# Nanobody mutations against ribonuclease P protein component 2

An exposed tyrosine sits on a helix of ribonuclease P protein component 2 from a Candidatus Bathyarchaeota archaeon. With a neighboring phenylalanine and tryptophan it forms an aromatic patch, bordered by charged residues and a strand. All structures and outcomes here come from prediction, so effects on binding are plausible estimates rather than measurements.

Target sequence: MCDKEGGGLPRRVRRRYIAVKIDSNQAIKKEEVFYAIWDSILKMFGEYGASQTDLRLIDYDSENRQAILRCSHDALPLVKASIPCVTRIGGGAAAIHIQLVSGTLNSLRRKLTKQTKKSNSAMPR

Starting nanobody: QLQLVESGGGLVQAGGSMRLSCAASRNPNLVIMGWHRQAPGKQRELVAKIISGKIDYADSVKGRFTISRDNTKNTVYLQMNSLKVEDTAVYYCAAIPDDLIRMYWGQGTQVTVSS

Computed backbone of the complex, before any changes:
């Protein structure tokens, strides 16, 4: 008998936010980034796995090659496993690197802004 | 909320043709539209998609199926020719709007190909 005692955690809409950096030698549109990740999840985990992610692209900064994705908390491991498997976006070679994961968008953006501010220093430290 | 409504499914004889339609409930710029299908006991699989003007087909339907789009009506079509019993499945429309980047699905339409 399969007991669900340990699974008594409340069923709630809990979300995770993932900041990623895209490496490519070509301009890449936000929908192409999203589809590449979604397709990787589908290929690795099937349509049940992909549907469980509730994957969404929240923000895309084409100049900094940075995107923010949202997924369900329970599917975070699937999304994290699938992102490094992307090798092509829009027909061109590409890679996607996870930078940060957070439970809130505000916390994620604050951390990203702090990192950008430090990396954009005009003088040697 | 974007809603996708499929129509055009039904029963058809092997070797026959059928055209599926998928209409979007509002007029966002739809940057990806496509069709997937799911046969009983199988995983949902891609049939055809349009991404940024590029069309891609599953190998199993190349030369037989044609996806097309009417941007003025936010409608995508799937023309299915030379149908085989193996094409029997529920066909799902899929889309990604540019204003809310996530995957949207229709309710599905049954296509049954009899021998």
């Amino acid at each position: 008998m399969c007991d669900k005692e340990g699974g008594g955690l409340p069923r709630r809409v809990r979300r995770r936010y993932i900041a990623v950096k895209i490496d490519s030698n070509q301009a890449i549109k936000k929908e192409e980034v999203f589809y590449a990740i979604w397709d990787s999840i589908l290929k690795m985990f099937g349509e049940y796995g992909a549907s469980q992610t509730d994957l969404r692209l929240i923000d895309y900064d084409s100049e900094n090659r940075q995107a923010i994705l949202r997924c369900s908390h329970d599917a975070l491991p699937l999304v994290k496993a699938s992102i490094p498997c992307v090798t092509r976006i829009g027909g061109g070679a590409a890679a996607i690197h996870i930078q940060l994961v957070s439970g809130t968008l505000n916390s994620l953006r604050r951390k990203l802004t702090k990192q950008t501010k430090k990396s954009n220093s005009a003088m040697p430290r | 909320q974007l809603q996708l409504v499929e129509s055009g499914g039904g029963l058809v004889q092997a070797g026959g043709s059928m055209r599926l339609s998928c209409a979007a409930s509002r007029n966002p710029n739809l940057v990806i539209m496509g069709w997937h299908r799911q046969a009983p006991g199988k995983q949902r699989e891609l049939v055809a998609k349009i991404i940024s003007g590029k069309i891609d087909y599953a190998d199993s339907v190349k030369g037989r199926f044609t996806i097309s789009r009417d941007n003025t009506k936010n409608t995508v079509y799937l023309q299915m020719n030379s149908l085989k019993v193996e094409d029997t499945a529920v066909y799902y429309c899929a889309a990604i709007p540019d204003d809310l980047i996530r995957m949207y699905w229709g309710q599905g339409t049954q296509v049954t190909v009899s021998s």

Numbering is sequential along each chain and follows no antibody scheme. At the start, binder I32 (CDR1), K49 and I51 (CDR2), and M103 (CDR3) surround target Y35. Elsewhere in CDR3, I96 and I101 meet target F34, while L100 and R102 lie against target R56. Framework residues R44 and W105 reach target E47 and W38, respectively. Each round mutates the reference, the best design so far.

## Round 1: I101Y and M103L

With I101Y and M103L, the modelled interface deteriorates. In the reference, I101 touches target K30, F34 and L57, and M103 spans target Y35 and W38. The variant cannot be placed reliably, so its contacts offer no explanation, and neither mutation is kept.

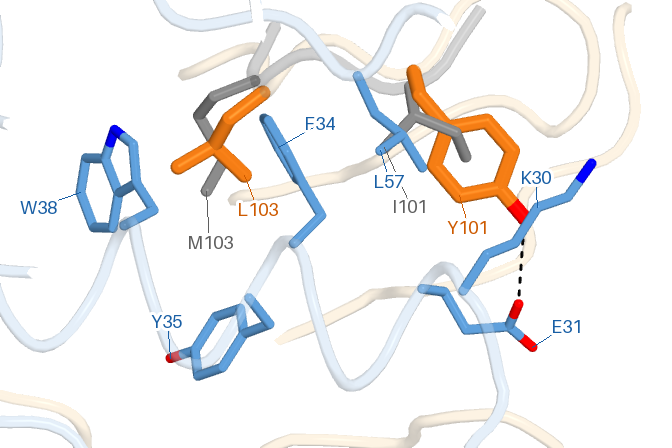
I101Y and M103L near target K30, E31, F34, Y35, W38 and L57, with old side chains gray, new ones orange and target residues blue. Dashes in these pictures mark polar contacts in a single prediction; the text goes by what most predictions agree on, which may be fewer bonds.

## Round 2: I51L and I101Y

Pairing I51L with I101Y is computed to be favorable. L51 keeps the contacts with target E32 and Y35. Y101 still touches target K30, F34 and L57 and adds a hydrogen bond to E31, which an isoleucine side chain cannot make. That may outweigh the loss of backbone hydrogen bonds from binder 101 to L57 and binder D98 to K30. Both mutations enter the reference.

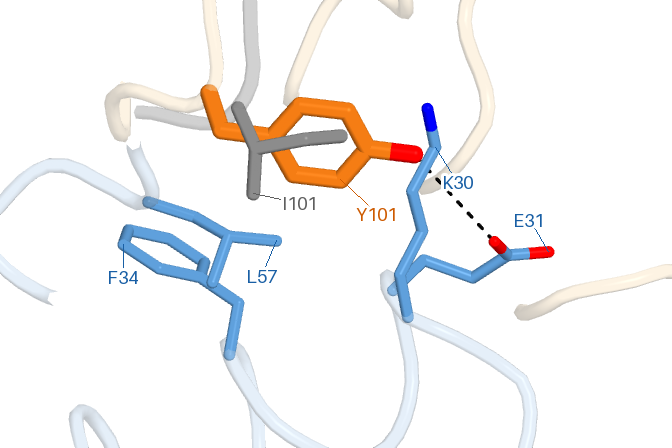
I101Y among target K30, E31, F34 and L57.

## Round 3: K49F and L100D

K49F and L100D make the modelled interface deteriorate sharply. They replace the flexible lysine beside target Y35 and the leucine against target R56. No dependable arrangement emerges to show which matters, and the reference stands.

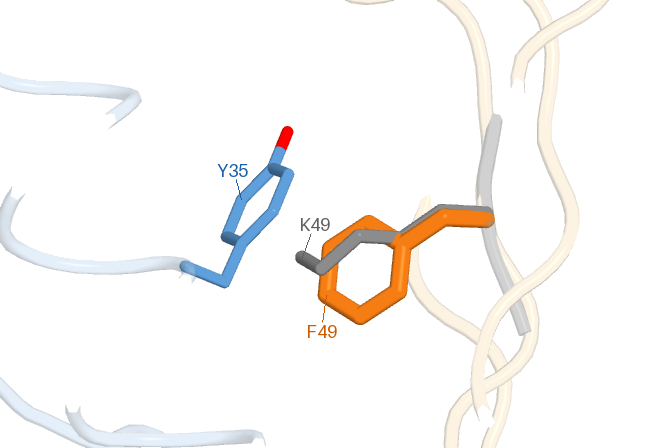
K49F beside target Y35, with the variant laid onto the earlier pose.

## Round 4: V31I and L51F

V31I with L51F is computed to be strongly unfavorable and is dropped. Both enlarge side chains facing the target helix, V31 at E31 and L51 at E32 and Y35. Crowding is possible, but the variant's placement is too uncertain to tell.

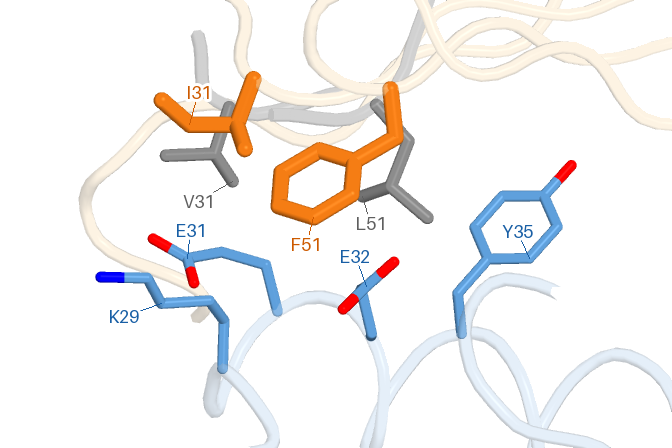
L51F and V31I near target K29, E31, E32 and Y35.

## Round 5: L51R and I96K

The modelled interface deteriorates greatly under L51R and I96K, so the reference holds. Positive charges replace hydrophobic groups beside target Y35 and F34. Burying them could be costly despite nearby glutamates, though there is no trustworthy complex to inspect.

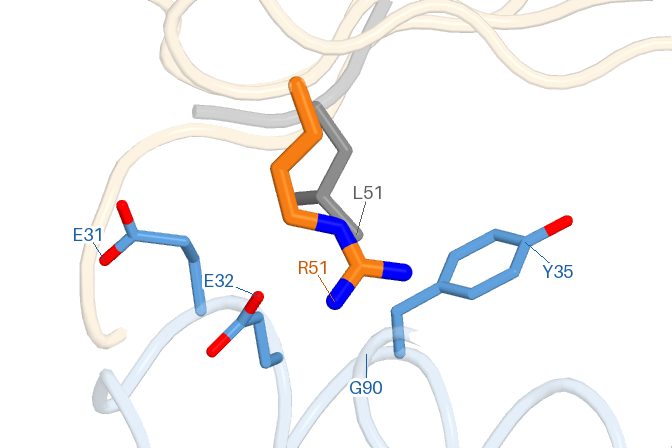
L51R laid onto the earlier pose, near target E31, E32, Y35 and G90.

## Round 6: I32V and Y101A

I32V and Y101A leave the modelled interface about level. V32 only grazes target Y35, and A101 trades the tyrosine's contacts for one with target R56. Binder L100 moves against target K30, E31 and F34, while binder R102 leaves the like-charged R56. This rearrangement may compensate for the missing ring. The reference is unchanged.

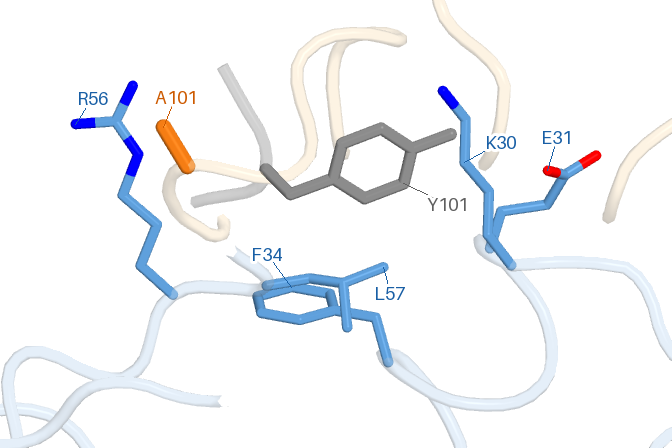
Y101A with target K30, E31, F34, R56 and L57.

## Round 7: M33A and Y101L

Together, M33A and Y101L are computed to be unfavorable and are not retained. L101 stays against target K30, E31 and L57 but loses F34 and the E31 hydrogen bond, with no neighbor filling in. Binder position 33 has no consistent target contact in either form, so any effect there is probably indirect.

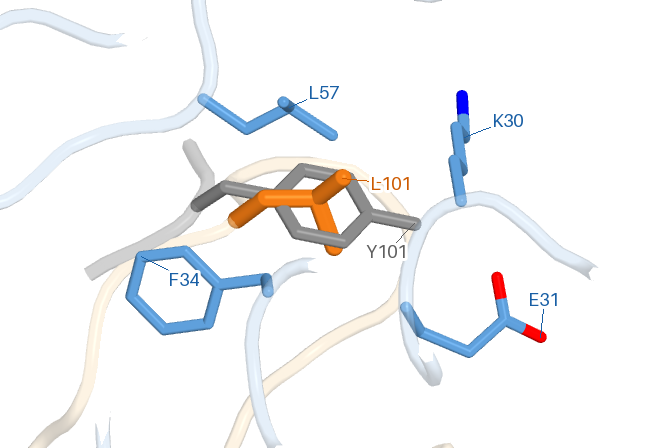
Y101L among target K30, E31, F34 and L57.

## Round 8: L51Y and M103Y

Introducing L51Y and M103Y causes a large deterioration of the modelled interface. Bulky, rigid rings replace two side chains touching target Y35. The nanobody finds no convincing position, leaving the cause unresolved and the reference in place.

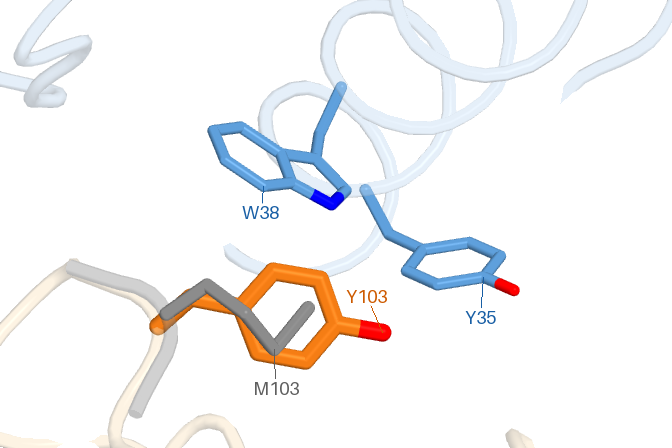
M103Y beside target Y35 and W38.

## Round 9: I32Y and L100D

With I32Y and L100D, the modelled interface improves greatly. Y32 brings an aromatic ring against target Y35, and D100 turns a simple contact with target R56 into a salt bridge. Binder Y101 also gains a backbone hydrogen bond with target L57. Ring contact and charge pairing may both contribute, and the pair is carried forward.

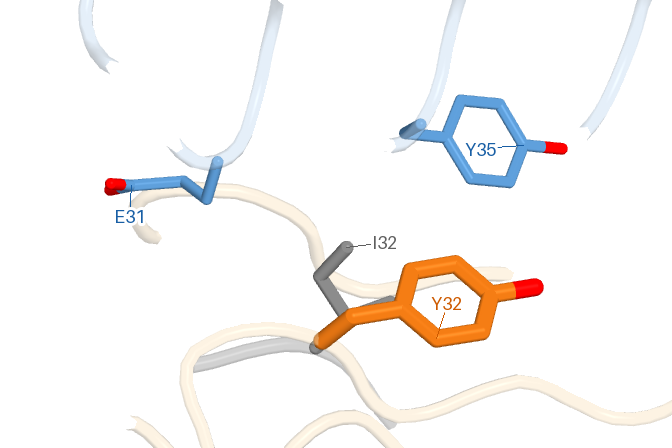
I32Y near target E31 and Y35.

## Round 10: D100Y and Y101F

D100Y plus Y101F is computed to be roughly neutral, and the reference stays. Y100 rests against target R56 without the salt bridge, and F101 retains everything except the hydrogen bond to target E31. Binder H36 now meets target W38 and binder R102 withdraws from R56, perhaps offsetting those losses.

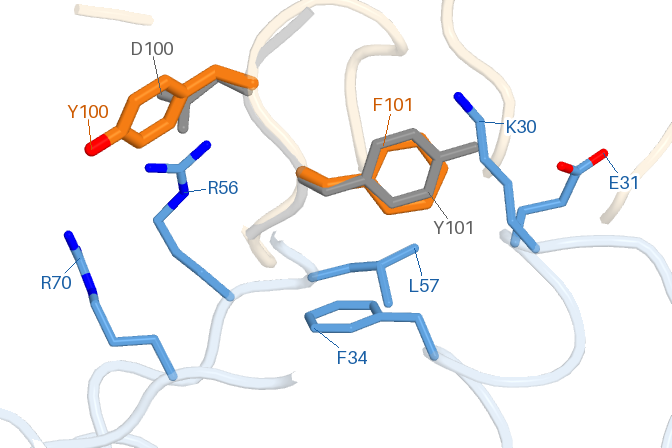
Y101F and D100Y with target K30, E31, F34, R56, L57 and R70.

## Round 11: V31L and Y101K

V31L and Y101K are computed to be highly unfavorable and are discarded. L31 still touches target E31. K101 keeps the backbone bond to target L57 but loses E31 and F34 and puts its charge near target K30. Repulsion and lost ring contact are likely causes, despite a new salt bridge from binder D98 to K30.

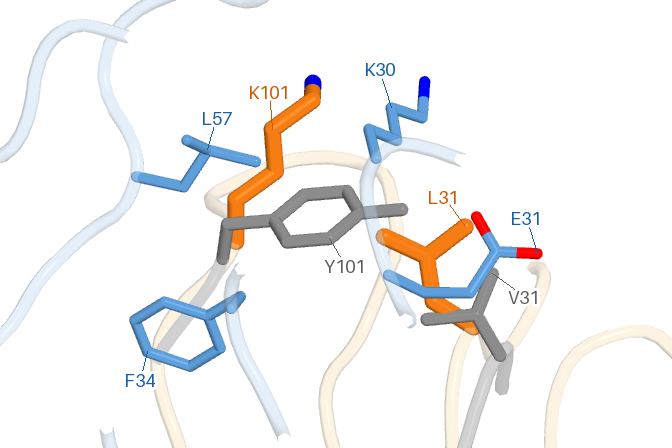
Y101K and V31L near target K30, E31, F34 and L57.

## Round 12: Y32H and R102Y

After Y32H and R102Y, the modelled interface fares about the same. H32 keeps a ring against target Y35. Y102 removes the like-charge pairing with target R56 and hydrogen-bonds to target D54, while binder H36 reaches target W38. These apparent gains bring no clear advantage, so the reference remains.

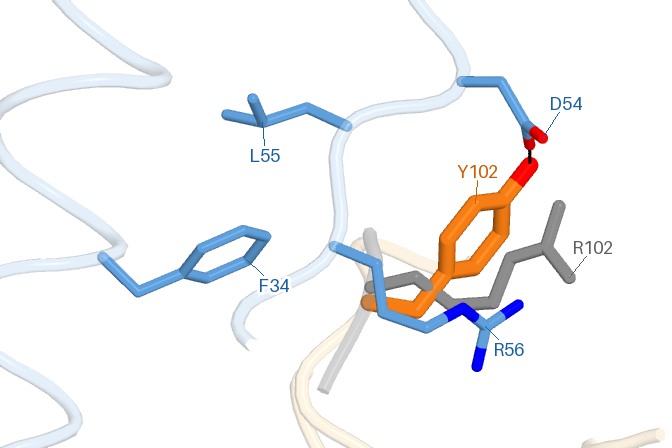
R102Y near target F34, D54, L55 and R56.

## Round 13: L51V and S52K

The modelled interface deteriorates steeply with L51V and S52K. In the reference, L51 touches target E31, E32 and Y35, and S52 hydrogen-bonds to E31. Valine may lack the reach and lysine may be too long, but the variant's position is uncertain. Neither is kept.

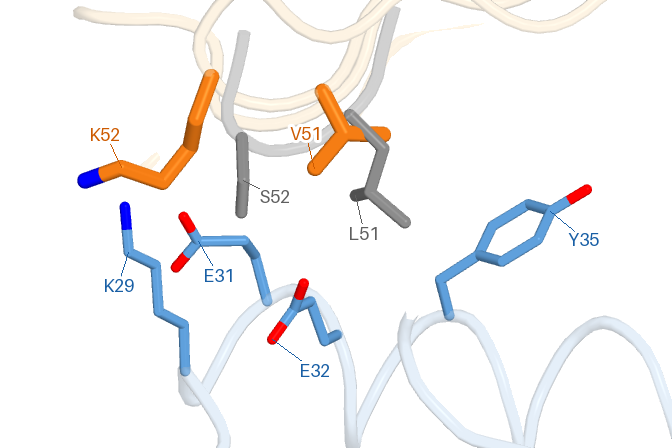
S52K and L51V laid onto the earlier pose, near target K29, E31, E32 and Y35.

## Round 14: V31Q and K49F

Combining V31Q and K49F is computed to be very unfavorable. The nanobody adopts a different pose, with residue 31 moving from target E31 to P77 and residue 49 from target Y35 to Y48. This suggests that the original arrangement accommodates the pair poorly, and the reference holds.

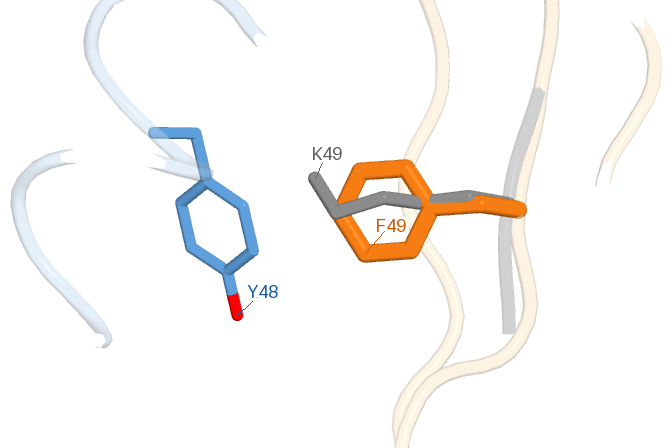
K49F beside target Y48, with the old binder laid onto the new pose.

## Round 15: Y32F and M103W

Y32F and M103W improve the modelled interface. F32 maintains contact with target Y35 without a hydroxyl. W103 meets target Y35 and W38 as methionine does, and its broad ring plausibly covers them better. Binder W105 shifts from target W38 to L42. The two mutations share the credit and join the reference.

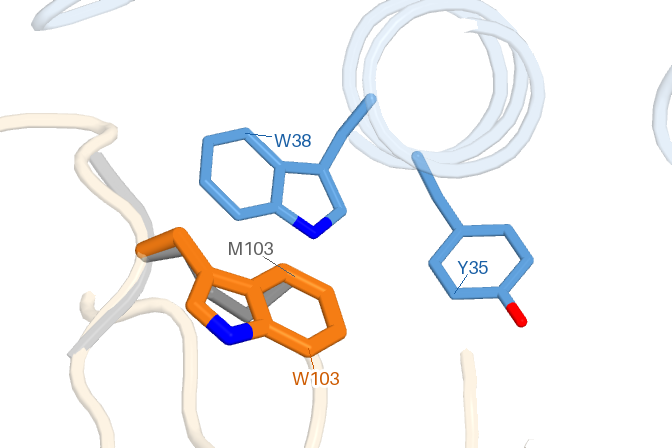
M103W beside target Y35 and W38.

## Round 16: L51R and I96N

For L51R with I96N, the computed effect is severely unfavorable, and both are dropped. Charged and polar groups replace hydrophobic contacts with target Y35 and F34. The result echoes round 5, again without a reliable structure to separate the effects.

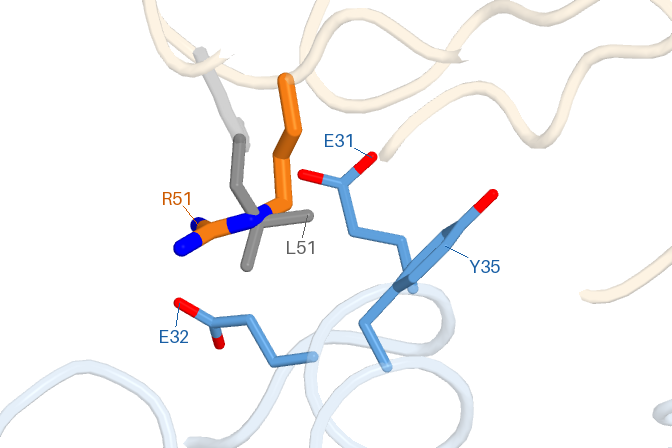
L51R near target E31, E32 and Y35.

## Round 17: Y101R and R102K

Under Y101R and R102K, the modelled interface deteriorates heavily. In the reference, Y101 lies beside target K30 and F34, and R102 forms a salt bridge with target D54. Arginine at 101 may repel K30, as suspected for lysine, but no credible placement confirms this. The reference stands.

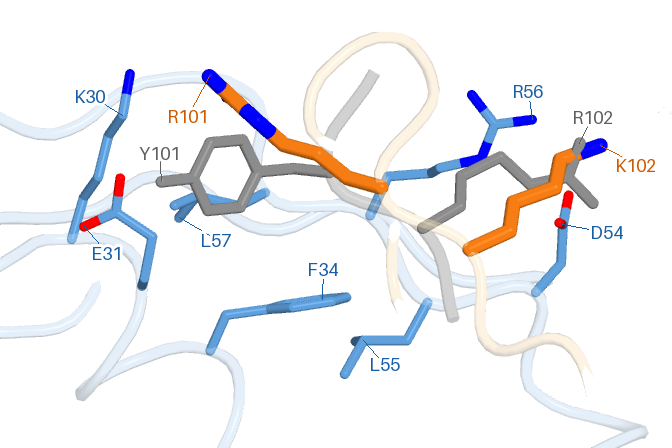
Y101R and R102K with target K30, E31, F34, D54, R56 and L57.

## The resulting design

The round 15 variant is the best overall and is computed to be far more favorable than the start. It carries I32F, I51L, L100D, I101Y and M103W, and its interface is predicted with confidence.

Final sequence: QLQLVESGGGLVQAGGSMRLSCAASRNPNLVFMGWHRQAPGKQRELVAKILSGKIDYADSVKGRFTISRDNTKNTVYLQMNSLKVEDTAVYYCAAIPDDDYRWYWGQGTQVTVSS

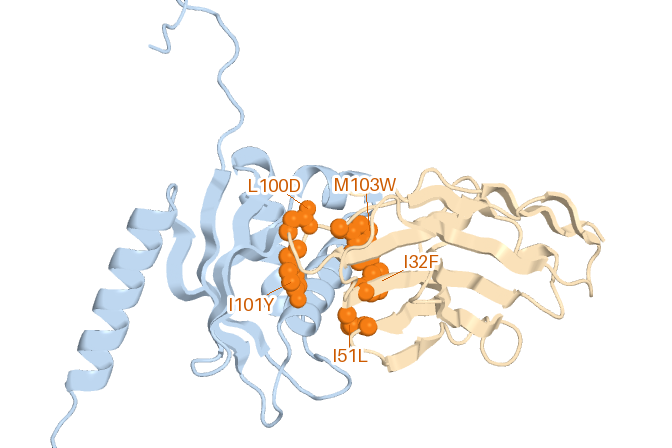
The final complex, with the target pale blue, the binder pale orange and side chains that differ from the start as orange spheres.

## What this target wants from a binder

The predictions favor aromatic and hydrophobic cover for the target helix: a ring at binder 32 against Y35, tryptophan at 103 across Y35 and W38, and isoleucine at 96 against F34. Tyrosine at binder 101 meets target F34 and hydrogen-bonds to E31 and the L57 backbone, although phenylalanine and even alanine are tolerated there alongside other changes. Leucine is preferred at binder 51, with V31, K49 and S52 retained nearby.

The charged edge appears more permissive. Aspartate at binder 100 complements target R56, but that salt bridge is absent from the final model, where binder R102 pairs with target D54. Either position accepts tyrosine in the pairs tried.

The predictions argue against positive charge at binder 101, polar or charged residues at 96, phenylalanine at 49, and aromatic residues, arginine or valine at 51. Because every round changes two residues, these single-position preferences remain inferences.